The binder covers a patch of a BLUF domain-containing protein from Paracoccus where a helix runs into a loop and then a strand. This surface offers aliphatic side chains to pack against, backbone groups to hydrogen-bond with, and scattered charges. The binder is a nanobody, with three variable loops (CDR1 to CDR3) on a framework, numbered here sequentially along its chain. Every structure and outcome below is a computational prediction, not a measurement.

Target sequence: MQLAHLFYRSSGRLDAFDRDCDDILSVARQRNGEAGLTGFLHAEDGMFLQWIEGAPELLDPVIASILADTRHRDITILGQGPVAARKFPSWSMGFSQGRTAPLFEWLAKDDANSRDVTAYAQSLQRFLLARAA

Starting nanobody: EVQLLESGGGEVQPGGSLRLSCAASGFTFSKYVMSWYRQAPGKQREWVSTIKDDDDIVYAESVKGRFTISRDNAKNTLYLQMSSLRAEDTAVYYCAKHEPNKRSKPPPKHSWGQGTLVTVKP

Backbone model:
């Protein structure tokens, strides 16, 4: 089975962030379950960090929806394309919310900000995997 | 009815530049998210870049730094400025109008143009 992924960060709307998270998560879980997609979403201080994965033909329309979604902007692609195995196989869409700013603290302690873009993306992937554990 | 008409394709040398245009009609252009896609022979259609109605922009990693998407809402026209073209950029390029994306299930439909062919000579 050929697998692909999208990994990105983006900025949500501060005044509607919690409601937007609930709406996005509800739709994502149903849609991903129907399309055999898996993934994980972290939401913190108006920022989204998301990994979504599955068969390319079923993933591509979801990516198009994510790209067009007006509930976020400033999308930075951290990774995209084929993957050898699912990273989040247990969830249609897992979720964590950073009320104590764990992502901010992770980035402040990790030297990824002094490294190239690849190191930054790898650091955020490790963060997201740690939140899913 | 929605109409999207791409133009500006042609043959170029490696390293060359082209500017694609997509004339839009049948909808309020300024209110819609627009994208460019491409399809090389024997491959699946591939997303290239998106520009939102508030001018937020995102690029596929394969074209970032080489391609520039823009829109002119007064002319109802979407553009793709391509530079530093490579053989792997050879494809039919499509303009796409995104449908409103709220709680769509399952995948949202796009309105597509007929495409314009870009050939980067070997």
């Amino acid at each position: 089975m050929q697998l692909a992924h999208l990994f990105y960060r983006s900025s949500g709307r501060l005044d509607a962030f919690d409601r937007d998270c609930d709406d996005i998560l509800s739709v994502a879980r149903q849609r991903n379950g129907e399309a055999g997609l898996t993934g994980f979403l972290h939401a913190e201080d108006g920022m989204f960090l998301q990994w979504i994965e599955g068969a390319p033909e079923l993933l591509d329309p979801v990516i198009a929806s994510i790209l067009a979604d007006t509930r976020h902007r400033d999308i930075t692609i951290l990774g995209q394309g084929p993957v050898a195995a699912r990273k989040f196989p247990s969830w249609s869409m897992g979720f964590s919310q950073g009320r104590t700013a764990p992502l901010f603290e992770w980035l402040a302690k990790d030297d990824a900000n002094s490294r190239d873009v690849t190191a930054y993306a790898q650091s955020l992937q490790r963060f997201l995997l740690a939140r899913a554990a | 009815e929605v109409q999207l008409l791409e133009s500006g394709g042609g043959e170029v040398q490696p390293g060359g530049s082209l500017r694609l245009s997509c004339a839009a009609s049948g909808f309020t252009f300024s209110k819609y998210v627009m994208s460019w896609y491409r399809q090389a022979p024997g491959k699946q259609r591939e997303w290239v870049s998106t520009i939102k109605d508030d001018d937020d922009i995102v690029y596929a990693e394969s074209v970032k730094g080489r391609f520039t998407i823009s829109r002119d809402n007064a002319k109802n026209t979407l553009y793709l400025q391509m530079s530093s073209l490579r053989a792997e950029d050879t494809a039919v390029y499509y303009c796409a109008k995104h449908e409103p994306n709220k709680r769509s299930k399952p995948p949202p439909k796009h309105s597509w143009g007929q495409g314009t062919l870009v050939t980067v000579k070997p």

At the start, the nanobody's CDR2 lies along the target's loop and strand, framework residue W47 rests on target L67, and CDR3 reaches the helices. Each candidate adds mutations to the baseline, meaning the best design so far, and is compared with it.

## Candidate 1

D56Q, S104I and K105F together are computed to be unfavorable. In the baseline, CDR2's D56 hydrogen-bonds to the backbone of target D74 despite their shared negative charge. In CDR3, S104 grazes target V27 and K105 lies against target Q30. The mutant cannot be placed reliably, so its contacts offer no explanation.

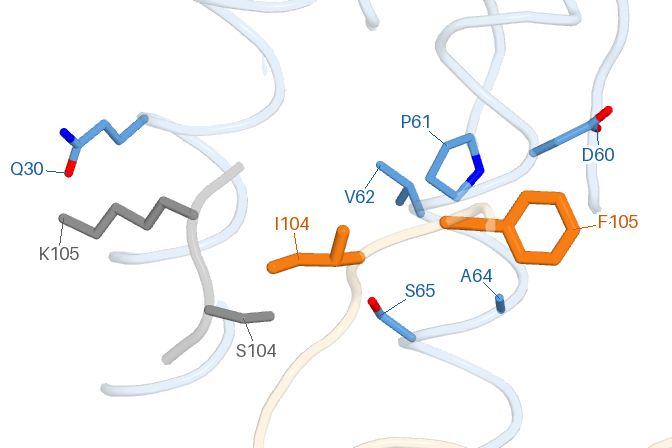
K105F and S104I are overlaid on the baseline pose near target Q30, P61 and S65, with old side chains gray, new ones orange and target residues blue. Each close-up shows one of several predicted models, with close polar atoms joined by dashes; only those that persist from model to model count as bonds in the text.

## Candidate 2

The combination of K52T, D53Y and N101F is also computed to be unfavorable. Binder K52 hydrogen-bonds to the target backbone at D69 and H72, N101 does so at S65, and D53 only brushes target T70. No dependable pose emerges for the mutant. Threonine's shorter reach and phenylalanine's lack of a polar group may cost these bonds.

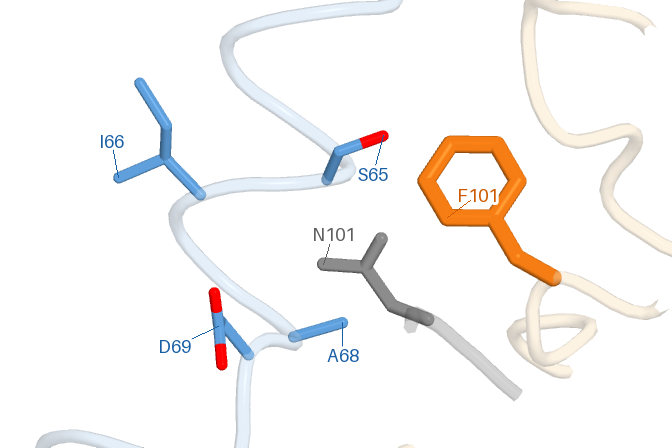
N101F is overlaid on the baseline pose beside target S65, I66, A68 and D69.

## Candidate 3

With K52R, V58F and K105F, the computed result is strongly favorable, and all three enter the baseline. R52 keeps lysine's bonds to the target backbone at D69 and H72, adds one at L67, and packs against I75, although it sits near the positive R73. Arginine's broad guanidinium group can donate hydrogen bonds in several directions, which plausibly suits this loop. F58 meets the same target residues as valine did, L67, I75 and I77, with a larger nonpolar surface. F105 leaves target Q30 and only skims S65.

The pose also shifts. Binder D53 gains a salt bridge to target R73, W47 replaces H98 against target A64, and D56 loses its packing and backbone bond. Binder R103, formerly paired with target D23, now pairs with D69. No single mutation can take the credit.

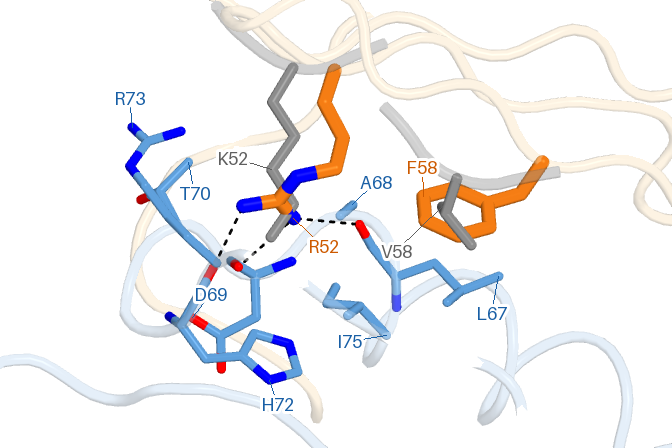
K52R and V58F are shown with target L67, D69, H72 and I75.

## Candidate 4

V33K, Y59W and R103H are computed to be strongly unfavorable. In the baseline, V33 of CDR1 sits against target A68, and Y59 lightly touches target Q80. R103 does much more: besides its salt bridge, it hydrogen-bonds to target Y8 and Q50 and packs against I24, S65 and I66. The mutant has no reliable pose, but a shorter, mostly neutral histidine seems unlikely to sustain that network.

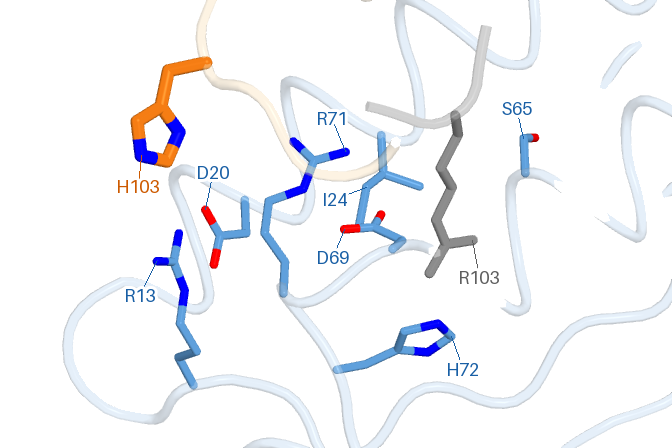
R103H is overlaid on the baseline pose among target I24, S65, D69 and R71.

## Candidate 5

Introducing F58M, N101E and K102D is computed to be highly unfavorable. Flexible methionine replaces the ring lying on target L67, I75 and I77. Binder N101 had hydrogen-bonded to target T70, while K102 had grazed D69. Two new acids near that aspartate could be repelled, though the mutant's position is too uncertain to confirm this.

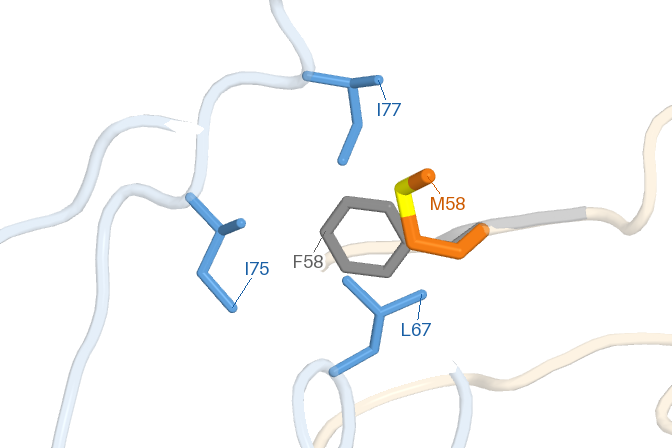
F58M is overlaid on the baseline pose against target L67, I75 and I77.

## Candidate 6

The pair N101P and R103F is computed to be very unfavorable, and leaves the pose unresolved. Proline cannot reproduce asparagine's side-chain bond to target T70, and it restricts the loop's backbone. Phenylalanine cannot form arginine's salt bridge with target D69. Either change could be responsible.

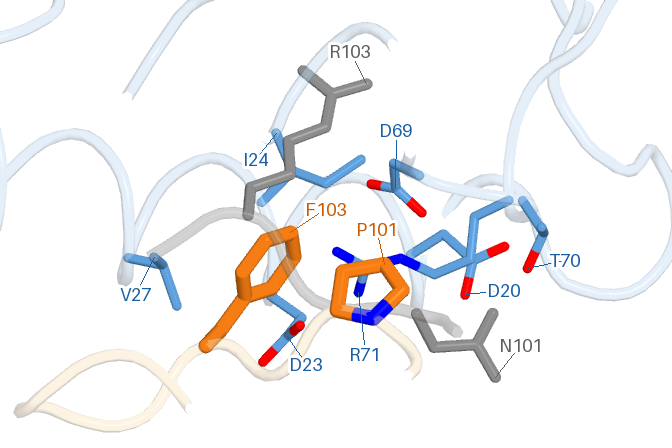
R103F and N101P are overlaid on the baseline pose near target I24, D69, T70 and R71.

## Candidate 7

For D54R with H98Y, the computed effect is strongly unfavorable. Y98 packs against target A68 just as histidine did. Binder D54, however, had a salt bridge with target R73, whereas R54 finds no lasting partner, and the neighboring D53 loses its own bridge too. Reversing a charge beside the target's arginine is the likelier cause, though it is not tested alone.

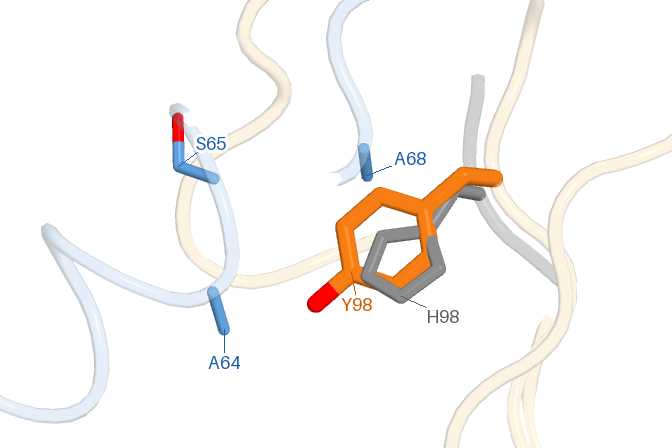
H98Y is shown beside target A64, S65 and A68.

## Candidate 8

K102G, R103F and S104D are computed to be markedly unfavorable. Yet new contacts form: where the old side chains only brushed the target, G102 bonds through its backbone to target S65 and D69, and D104 forms a salt bridge with R71. F103 still packs against target I24 and I66, but lacks arginine's bridge to D69 and bonds to Y8 and Q50. Binder N101 also loses its bond to target T70. The gains apparently fail to replace this polar network.

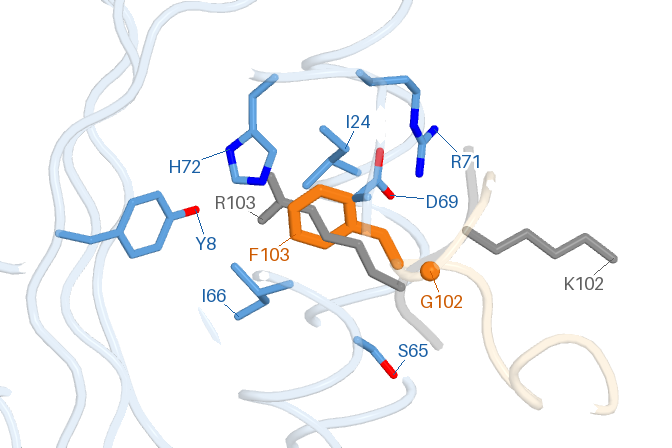
R103F and K102G are shown with target Y8, I24, S65 and D69.

## Candidate 9

Two tryptophans, F58W and K102W, are computed to be strongly unfavorable. Binder F58 already covers target L67, I75 and I77, while K102 makes only glancing contact around S65 and R71. The bulky indole rings may fit poorly at either site, but no trustworthy pose is available to show it.

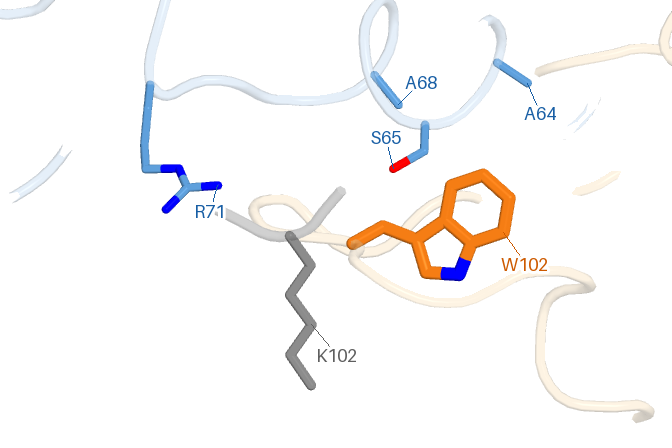
K102W is shown near target A64, S65, A68 and R71.

## Candidate 10

R52K, F58M and N101Y give a highly unfavorable computed result, with no settled pose. Lysine keeps the charge at binder position 52, but in the starting design it lacked arginine's bond to the backbone of target L67. Methionine removes the ring from the hydrophobic patch, and tyrosine may be too large to bond to target T70 as asparagine does. These effects cannot be separated.

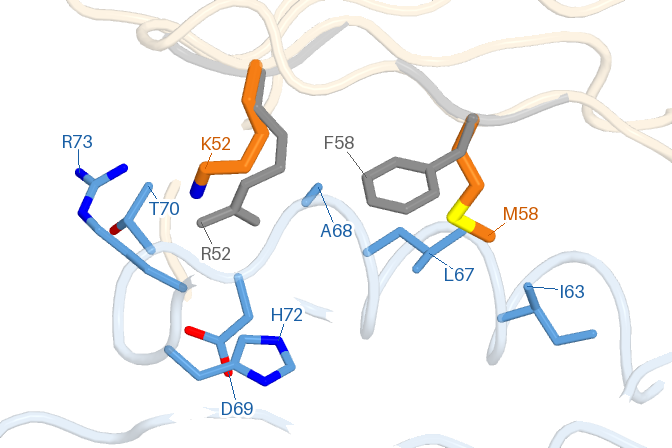
R52K and F58M are overlaid on the baseline pose near target L67, D69 and H72.

## Candidate 11

D56Q and P106Y are computed to be favorable, and both join the baseline. Binder D56 had only grazed target D74. Q56 packs against D74 and I75 and hydrogen-bonds to the I75 backbone, so a longer, neutral amide seems to suit this acidic spot. In CDR3, P106 had no consistent contact, whereas Y106 rests on target P61; aromatic rings often pack well against proline. Binder F105 also gains contact with target V62.

D56Q appeared in candidate 1 too, with different companions on an earlier baseline. A combination's outcome therefore need not apply to each of its mutations.

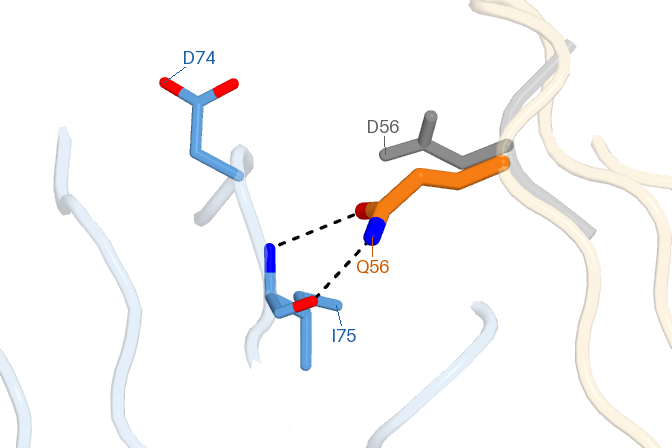
D56Q is shown with target D74 and I75.

## Candidate 12

Together, R52Y, F58Y and F105Q are computed to be very unfavorable. Tyrosine cannot match R52's array of bonds to the target backbone, and at position 58 it brings a hydroxyl to a nonpolar patch. Glutamine removes the ring now lying on target R31, P61 and V62. Each is a plausible cost, although the mutant's placement remains unknown.

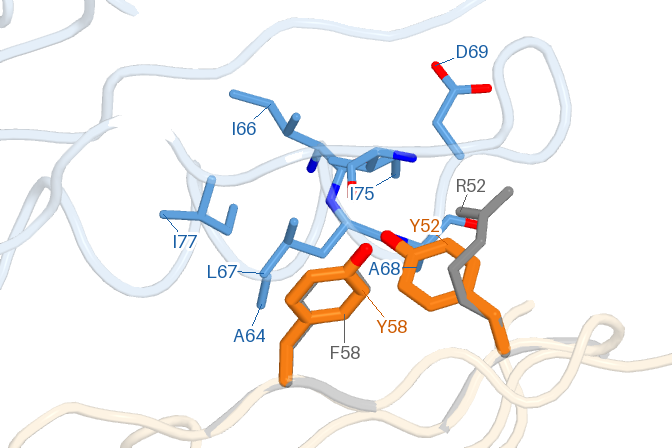
R52Y and F58Y are overlaid on the baseline pose near target L67, D69, I75 and I77.

## Candidate 13

The computed effect of R103G and F105P is unfavorable. G103 gives up the salt bridge to target D69 and the packing around I24 and I66, and merely brushes D23 and R71. P105 makes no steady contact where phenylalanine covered target R31, P61 and V62. The lost CDR3 contacts probably explain the decline.

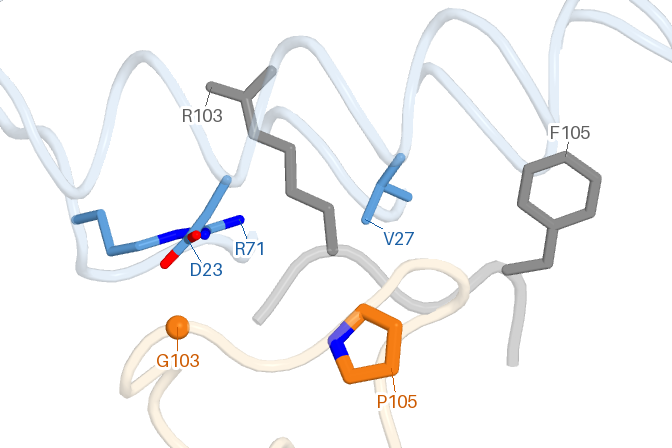
R103G and F105P are shown near target D23, V27 and R71, with the baseline binder overlaid on the new pose.

## Candidate 14

R52N, D54S and S104G are computed to be strongly unfavorable, and no reliable pose results. In this baseline, binder D54 and S104 touch the target only lightly, so suspicion falls on position 52. Asparagine is probably too short to span the backbone of target L67, D69 and H72, though glycine might also loosen CDR3.

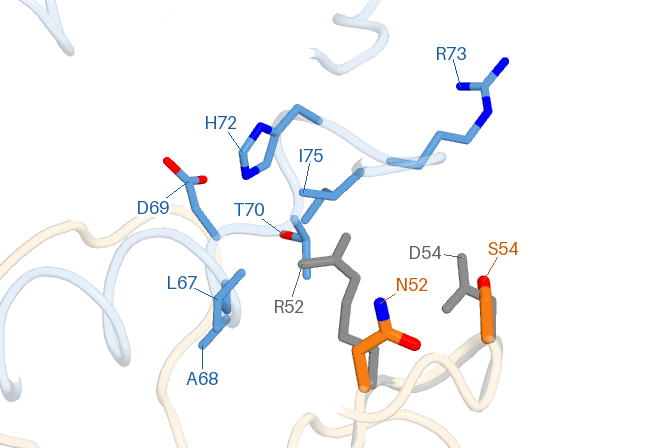
R52N and D54S are shown with target L67, D69, H72 and R73.

## Candidate 15

Combining T50Y, Q56V and N101H is computed to be highly unfavorable. Binder T50 just reaches target L67, and tyrosine could crowd that space. Valine cannot make glutamine's side-chain bond to target I75, while histidine may disturb the bonds to T70. With the mutant's pose undetermined, these remain inferences.

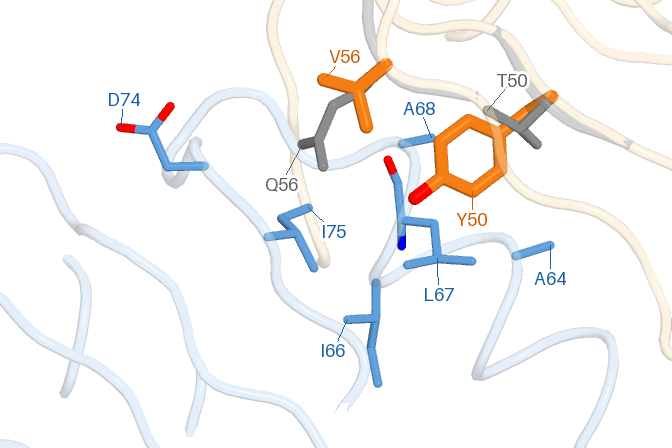
T50Y and Q56V are overlaid on the baseline pose near target L67, D74 and I75.

## Candidate 16

F58N with R103F is computed to be strongly unfavorable. A small polar side chain replaces the ring on target L67, I75 and I77, and a nonpolar ring replaces the charged partner of target D69. The mutant cannot be positioned with confidence, but the chemistry appears mismatched at both sites.

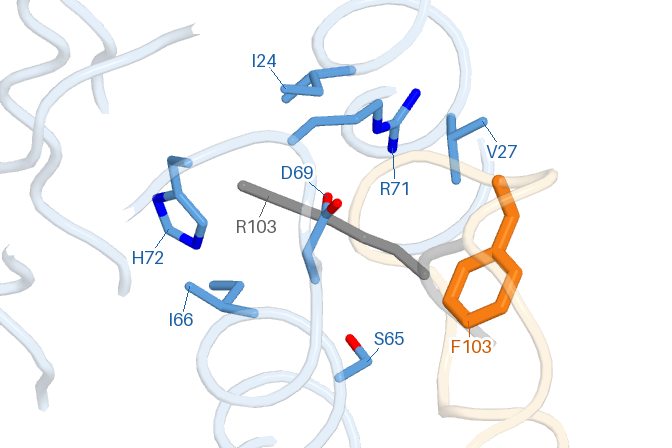
R103F is overlaid on the baseline pose among target I24, S65, I66 and D69.

## What the predictions favor

The best design is candidate 11, carrying K52R, D56Q, V58F, K105F and P106Y. It is computed to be far more favorable than the start, with moderate confidence in its predicted interface.

Final nanobody: EVQLLESGGGEVQPGGSLRLSCAASGFTFSKYVMSWYRQAPGKQREWVSTIRDDDQIFYAESVKGRFTISRDNAKNTLYLQMSSLRAEDTAVYYCAKHEPNKRSFYPPKHSWGQGTLVTVKP

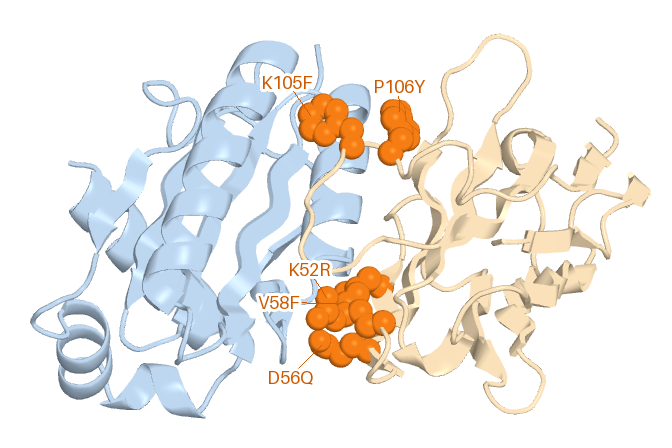
The final complex is shown with the target pale blue, the binder pale orange and the side chains that differ from the start as orange spheres.

In CDR2, the predictions favor arginine at 52 to bond with the target backbone at L67, D69 and H72, phenylalanine at 58 to cover L67, I75 and I77, and a neutral amide at 56 to reach the I75 backbone. Framework W47 extends the nonpolar contact onto target I63 and A64. In CDR3, they favor asparagine at 101 for target T70, arginine at 103 to combine packing with a salt bridge to D69, and aromatic rings at 105 and 106 around P61.

They disfavor combinations that replace binder R52, F58, N101 or R103, even with similar residues, or that put a positive charge at position 54 beside target R73. Because every mutation is tested alongside others, these preferences for individual positions are inferred from the overall pattern.